The target was prefoldin subunit 1 from the yeast Hanseniaspora, part of a chaperone that delivers unfolded proteins to a chaperonin. The site combined a helical surface with neighboring strands and loops.

Target sequence: MAVTEQDQRELSISQQQLVQLNQQKQLLKLTETELIEKNNKDYIYTGIGKAFFKQNKQDFQKQIKDNTDMIDEHLNAIHKKIDIISKK

Starting minibinder, 66 residues: PTIEDLVDYEETIARDVRNGKSPADIDIPRLQRMLAALVESGKLTETDALIAHASVQMFLMRAANS

Computed backbone of the complex, before any changes:
Amino acid sequence: MAVTEQDQRELSISQQQLVQLNQQKQLLKLTETELIEKNNKDYIYTGIGKAFFKQNKQDFQKQIKDNTDMIDEHLNAIHKKIDIISKK
Amino acid sequence: PTIEDLVDYEETIARDVRNGKSPADIDIPRLQRMLAALVESGKLTETDALIAHASVQMFLMRAANS
């Protein structure tokens, strides 16, 4: 079984997804690190589509962890897809 | 750019995604440039800019999976 042109396109898309997901993960990690090191309050100001509003720091950290776990699940699935394509 | 420009763009992102725009089509580089300019001009701290960027990304990830 040879690698087809469709397989090559799928591999390229998957590799781009890896880059994007790793960049998203790095952003979340950096943000958590900065939050811990530079914000000594129990709260932050954040919001999407609104003026900044107060949010519990621990809740924001939980959001970061939950989203990081989701990214890790996607990364794992993409790595498996790449392995399957590469072994043809 | 002003803080109001950032708030307006964040609202636009939220509205576009709710109206069916793919989270993958959101112009994140534009957000990054806006945040960088606000930090450079002293209107936003680096920490607040990172929080804002992460909040948008987490919103987009939630939208992509719901």

The binder's third helix made most of the starting interface, lying against the target's helices from Leu27 to Glu34 and from Phe60 to His74, and reaching Ile44, Thr46 and Ile48 in the intervening segment. Its first helix met the target's loop at Gly49 and Phe52. All structures and outcomes here were computed, and none was confirmed by experiment. Each mutant was made from, and compared with, the best design so far, called the parent sequence.

The predicted verdict on Val7→Ala was essentially unchanged binding. In the binder's first helix, Val7 had only grazed target Lys50 and Ala51, and alanine made no lasting contact. There was apparently little to lose by shortening it, and the parent sequence stayed.

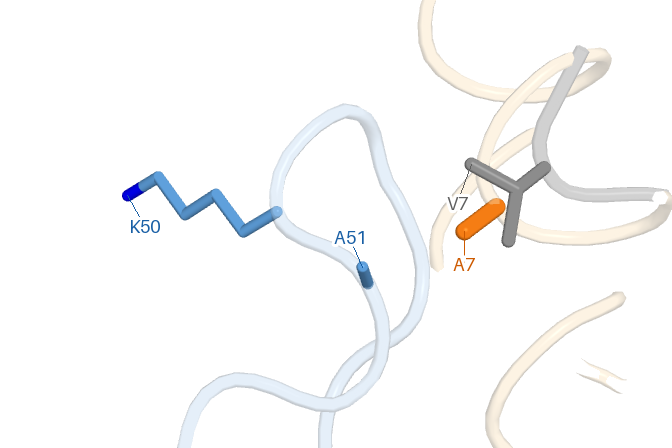
Val7→Ala, with the old side chain in gray, the new one in orange, and target Lys50 and Ala51 in blue. Here and below, any dashes link polar atoms that lie close in one sampled model; some don't hold up in repeat predictions, and the text doesn't count them.

Relative to the parent sequence, Met61→Leu with Asn65→Phe was predicted to favor complex formation. Near the end of the third helix, Leu61 kept methionine's contacts with target Asn67 and Ile71 and added Met70. Phe65 gave up a hydrogen bond to target His74 but packed against that residue, Met70 and Leu21. Covering this largely nonpolar patch probably helped, though neither mutation could be credited alone. Both were carried forward.

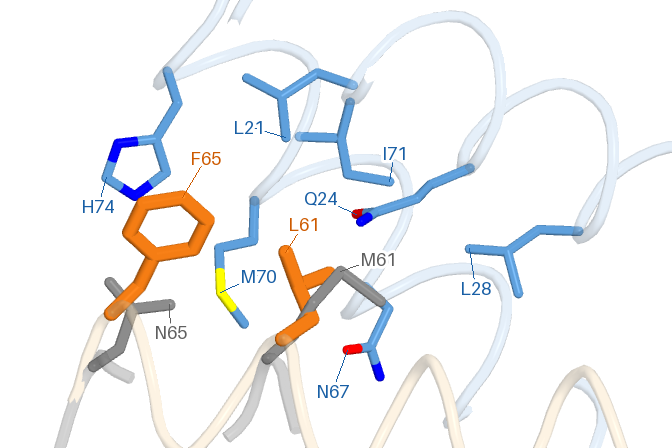
Met61→Leu and Asn65→Phe, with target residues including Leu21, Asn67, Met70, Ile71 and His74.

The Val7→Ile mutant came out about level in predicted affinity and was not kept. Valine now rested against target Ala51 in the parent sequence, and isoleucine did the same. Neither a smaller nor a larger side chain had mattered, suggesting a peripheral position.

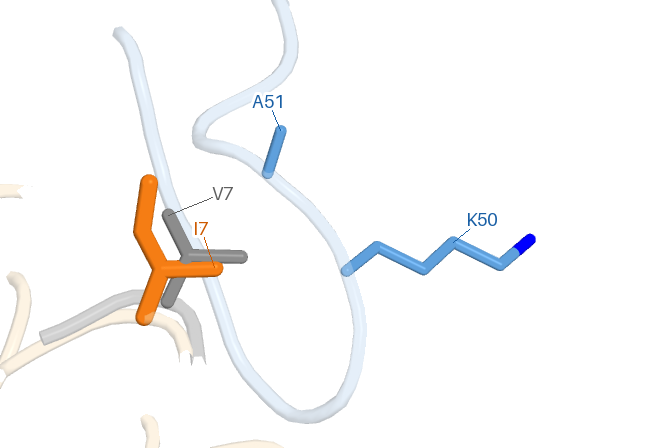
Val7→Ile beside target Lys50 and Ala51.

The modelled outcome of His53→Phe for engagement of the target was no real change. Both rings lay against target Leu27 from the third helix, so the more hydrophobic one found no additional partner. Histidine remained in the parent sequence.

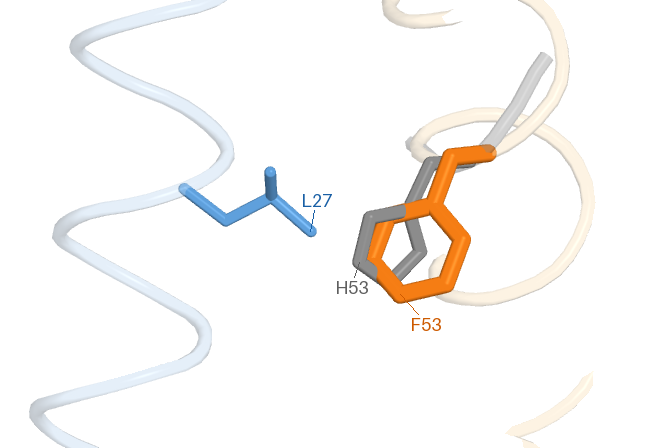
His53→Phe beside target Leu27.

For Ser55→Asn, the computed verdict was reduced binding. Ser55, midway along the third helix, had formed a hydrogen bond to target Thr46. Asparagine lost it and merely brushed target Tyr45 through Ile48, Phe60 and Gln63. The longer amide probably could not fit where the small hydroxyl had, and serine was retained.

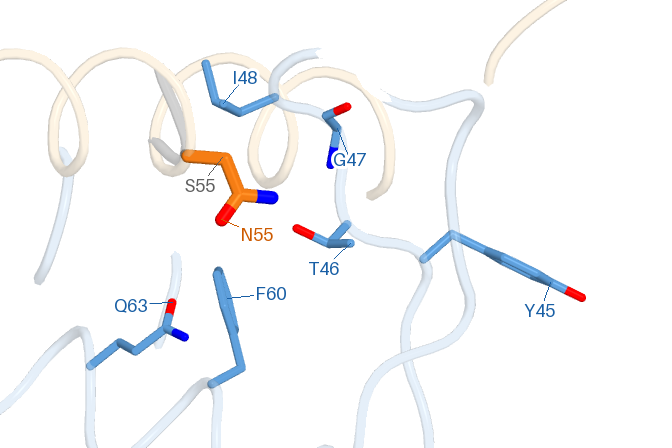
Ser55→Asn among target Tyr45, Thr46, Gly47, Ile48, Phe60 and Gln63.

Compared with the parent sequence, Leu44→Phe seemed to leave predicted complex formation unaffected. From the loop before the binder's third helix, either side chain leaned on target Phe52. Pairing two aromatic rings offered no evident advantage, so leucine stayed.

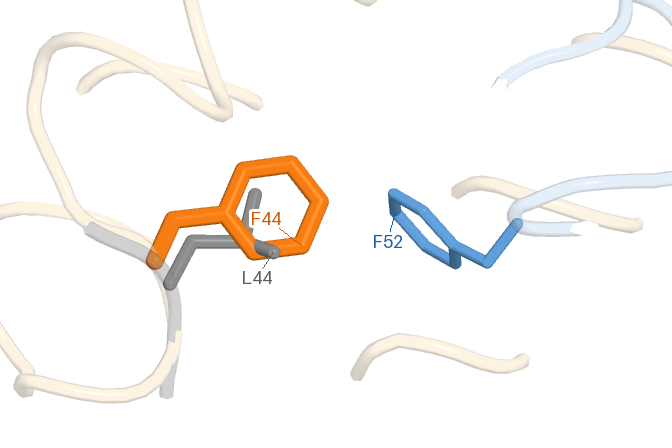
Leu44→Phe beside target Phe52.

The mutant combining Gln32→Glu and Arg62→Glu showed a gain in predicted affinity. Position 32, in the second helix, had no stable target contact before or after. In the third helix, Arg62 had only skimmed target Asn67 and Met70, whereas Glu62 hydrogen-bonded to Gln63 and Asn67 and packed against the latter. Binder Gln57 also gained a hydrogen bond to target Gln24. A carboxylate accepts hydrogen bonds well from amides, making Glu62 the likelier contributor, although this mutant did not separate the two. Both entered the parent sequence.

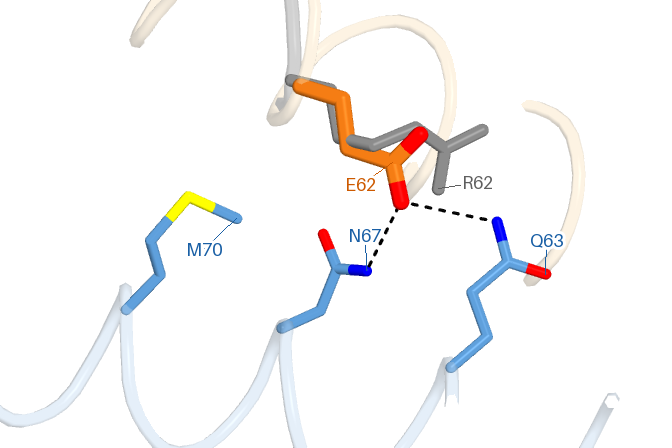
Arg62→Glu with target Gln63, Asn67 and Met70.

The outcome of Ile51→Leu with Met58→Leu was a large loss in predicted engagement. Within the third helix, position 51 kept target Ile44 but exchanged Phe60 for Leu35 and Asn39. Leu58 retained target Leu28, Phe60, Gln63 and Asn67 but no longer reached Ile64. Binder Leu50 also lost target Leu30, while binder Thr47 and Phe65 gained contacts. Since both mutations preserved hydrophobicity, shape was the probable problem at one or both positions. The pair was discarded.

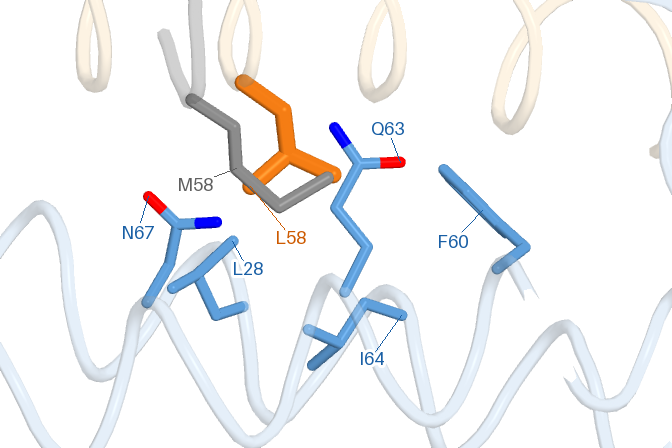
Met58→Leu among target Leu28, Phe60, Gln63, Ile64 and Asn67.

The verdict on Leu50→Phe was weaker predicted binding. Early in the third helix, Leu50 had spanned target Leu30, Thr31 and Glu34, but phenylalanine touched only Glu34. Binder Thr47 gained a hydrogen bond to that glutamate, while binder Gln57 lost its bond to target Gln24. The bulkier ring may have disturbed the seating of the helix, and leucine was kept.

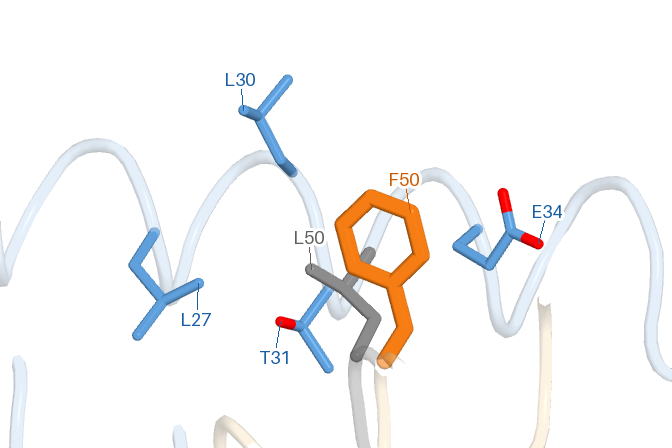
Leu50→Phe with target Leu27, Leu30, Thr31 and Glu34.

Against the parent sequence, His53→Asn with Phe65→Leu was predicted to leave complex formation much the same. Asn53 still met target Leu27, and Leu65, like the phenylalanine in this parent, met Met70 and His74. Binder Thr47 gained a hydrogen bond to target Glu34, and binder Leu61 traded target Gln24 for Asn67. The mutations could have been individually neutral or could have cancelled out. The pair was not adopted.

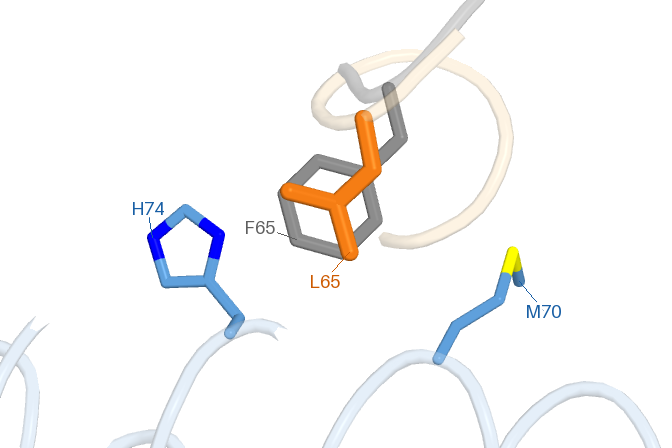
Phe65→Leu beside target Met70 and His74.

The Glu62→Leu mutant lost predicted affinity and was set aside. Leucine could not replace the hydrogen bonds to target Gln63 and Asn67 and found no steady partner. Elsewhere, binder Ile51 gained target Thr46 and binder Ile3 lost target Phe52. The result supported the idea that glutamate's polar contacts were useful.

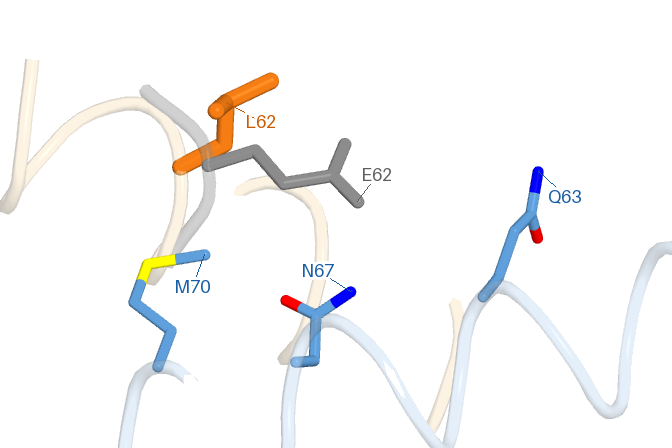
Glu62→Leu with target Gln63, Asn67 and Met70.

For Thr47→Asp with Met58→Lys, the computed outcome was a large loss of engagement. Thr47, at the start of the third helix, had lightly touched target Glu34 and Lys38, while Met58 had nestled among Leu28, Phe60, Gln63, Ile64 and Asn67. The mutant could not be placed reliably on the target, so its contacts were unknown. Burying lysine's charge in a mostly nonpolar pocket was a plausible cause, as was repulsion between aspartate and target Glu34. Neither mutation was kept.

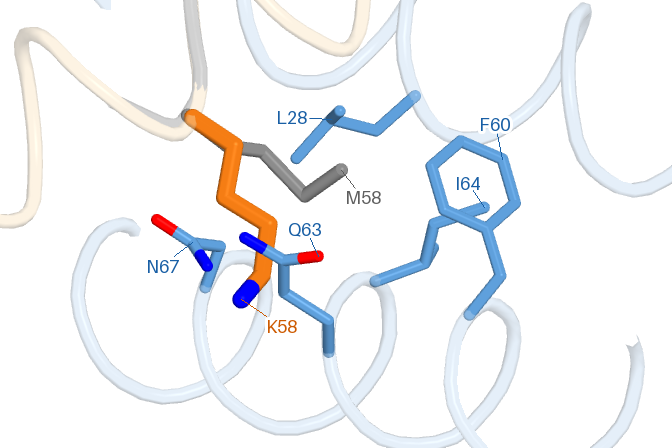
Met58→Lys, with the mutant laid onto the earlier design's pose, among target Leu28, Phe60, Gln63, Ile64 and Asn67.

The predicted verdict on Leu50→Phe with Phe65→Asn was greatly reduced binding, and the parent sequence stood. This time Phe50 preserved leucine's contacts with target Leu30, Thr31 and Glu34, and Asn65 still touched Met70 and His74. As with Leu50→Phe alone, binder Thr47 gained its hydrogen bond and binder Gln57 lost its own. The contacts therefore did not explain the steeper decline, but comparison with that single mutant suggested that asparagine was a poor substitute for the nonpolar ring at position 65.

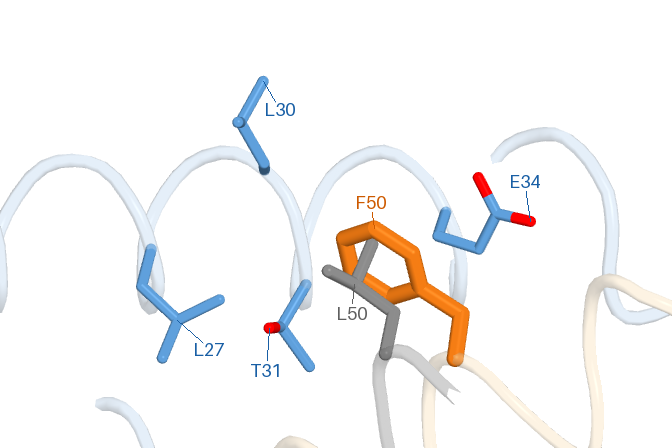
Leu50→Phe facing target Leu27, Leu30, Thr31 and Glu34.

Relative to the parent sequence, Leu50→Arg with Phe65→Asp was expected to strongly disfavor complex formation. Arg50 formed a salt bridge with target Glu34 but left Leu30 and Thr31. Asp65 stayed against target Met70 and hydrogen-bonded to His74. Binder Leu61 changed partners, and the hydrogen bonds from binder Ser55 and Gln57 to target Thr46 and Gln24 disappeared. The new polar pairings apparently could not repay the lost bonds and nonpolar packing, and the mutant was dropped.

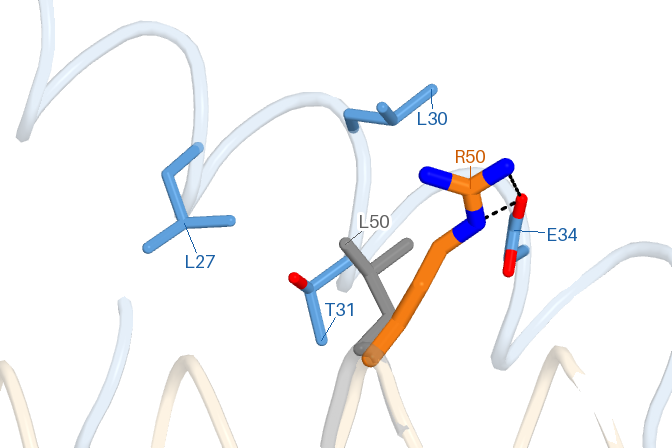
Leu50→Arg with target Leu27, Leu30, Thr31 and Glu34.

His53→Asn on its own gave a predicted affinity gain and joined the parent sequence. Asparagine lay against target Leu27 just as histidine had, so the local contact did not explain the gain. Further along, binder Thr47 packed against and hydrogen-bonded to target Glu34, and binder Ile51 reached target Leu35. A side chain smaller than histidine or phenylalanine may have let the helix settle better. In hindsight, Phe65→Leu had probably offset this benefit when the two were combined.

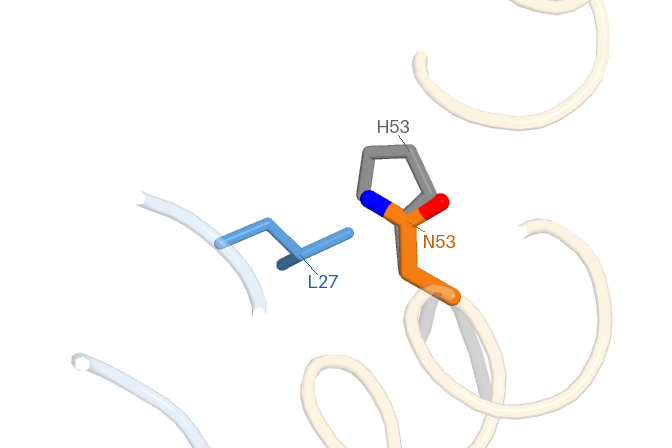
His53→Asn beside target Leu27.

The outcome of Leu6→Gln with Lys21→Val for modelled engagement was a large loss. Leu6, in the first helix, had rested on target Phe52, whereas glutamine held no lasting contact. Position 21, in a binder loop, went from having no steady partner to touching target Ile48. The binder also shifted: its Val7, Glu10 and Glu11 lost their contacts with the target's loop, its Met34 and Leu35 met target Phe52, and its Ala14 met target Phe53. Either losing a hydrophobic anchor or adding a competing one could have caused this. Neither mutation was carried forward.

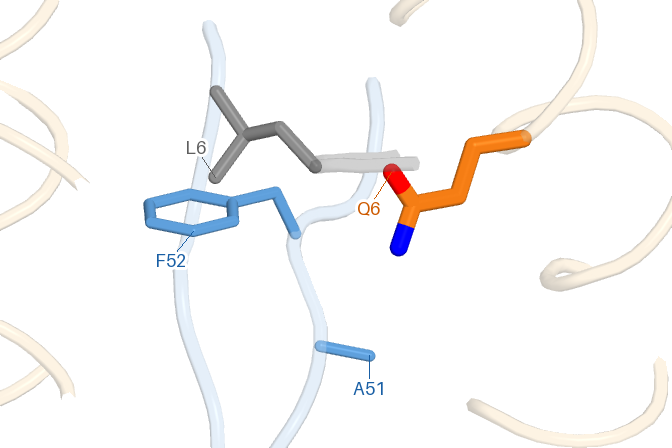
Leu6→Gln, with the old binder laid onto the new pose, beside target Ala51 and Phe52.

The verdict on Glu62→Lys was reduced predicted binding, so glutamate stayed. Lysine made no persistent contact in place of the hydrogen bonds to target Gln63 and Asn67, and binder Ser55 lost its bond to target Thr46. Like arginine and leucine, lysine lacks a side-chain hydrogen-bond acceptor, which seemed to be what this position needed.

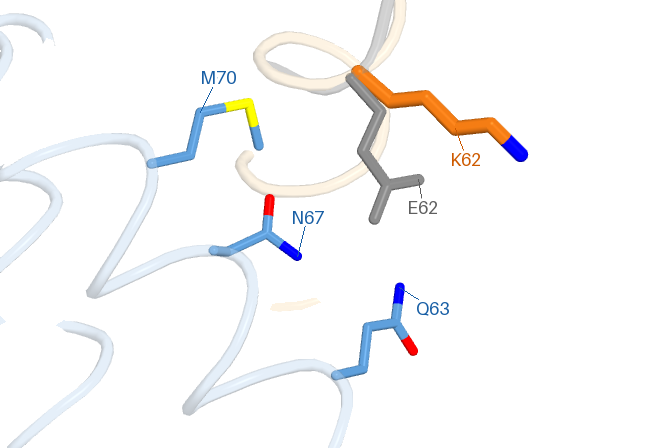
Glu62→Lys with target Gln63, Asn67 and Met70.

The best design overall carried Gln32→Glu, His53→Asn, Met61→Leu, Arg62→Glu and Asn65→Phe. It was predicted to bind far better than the starting design, with a confidently modelled interface.

Final sequence: PTIEDLVDYEETIARDVRNGKSPADIDIPRLERMLAALVESGKLTETDALIANASVQMFLLEAAFS

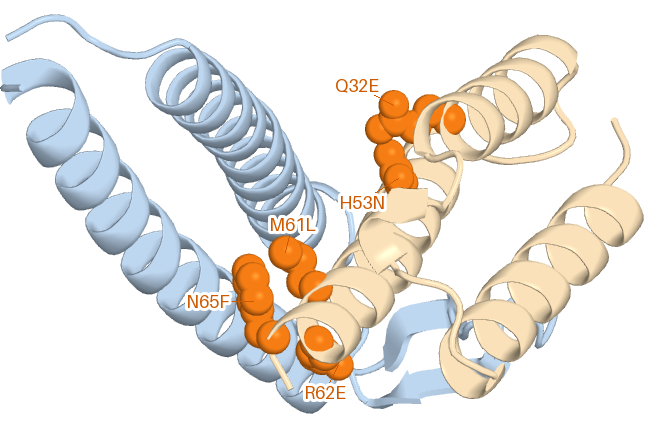
The whole final complex, with the target in pale blue, the binder in pale orange, and side chains that differ from the start as orange spheres.

Taken together, the predictions favored a binder whose third helix presented well-fitted nonpolar side chains. These were Leu50 against target Leu30 and Thr31, Ile51 and Met58 around target Phe60, Leu61 against target Ile71, and Phe65 over target Met70 and His74, although positions 51, 58, 61 and 65 were only ever changed alongside another. Among polar residues, they favored a small hydroxyl at binder position 55 for target Thr46, an acceptor such as glutamate at 62 for target Gln63 and Asn67, and a compact asparagine at 53 beside target Leu27. Binder Leu6 on target Phe52 was a probable second anchor, while binder positions 7 and 44 tolerated the nonpolar alternatives tried.

On the binder, the predictions disfavored phenylalanine at 50, asparagine at 55, and leucine or lysine at 62. With less certainty about individual causes, the paired mutations also argued against reshaping 51 and 58, placing charges at 47, 50 or 58, making 6 or 65 polar, and making 21 hydrophobic, even where such a change brought a new contact or salt bridge.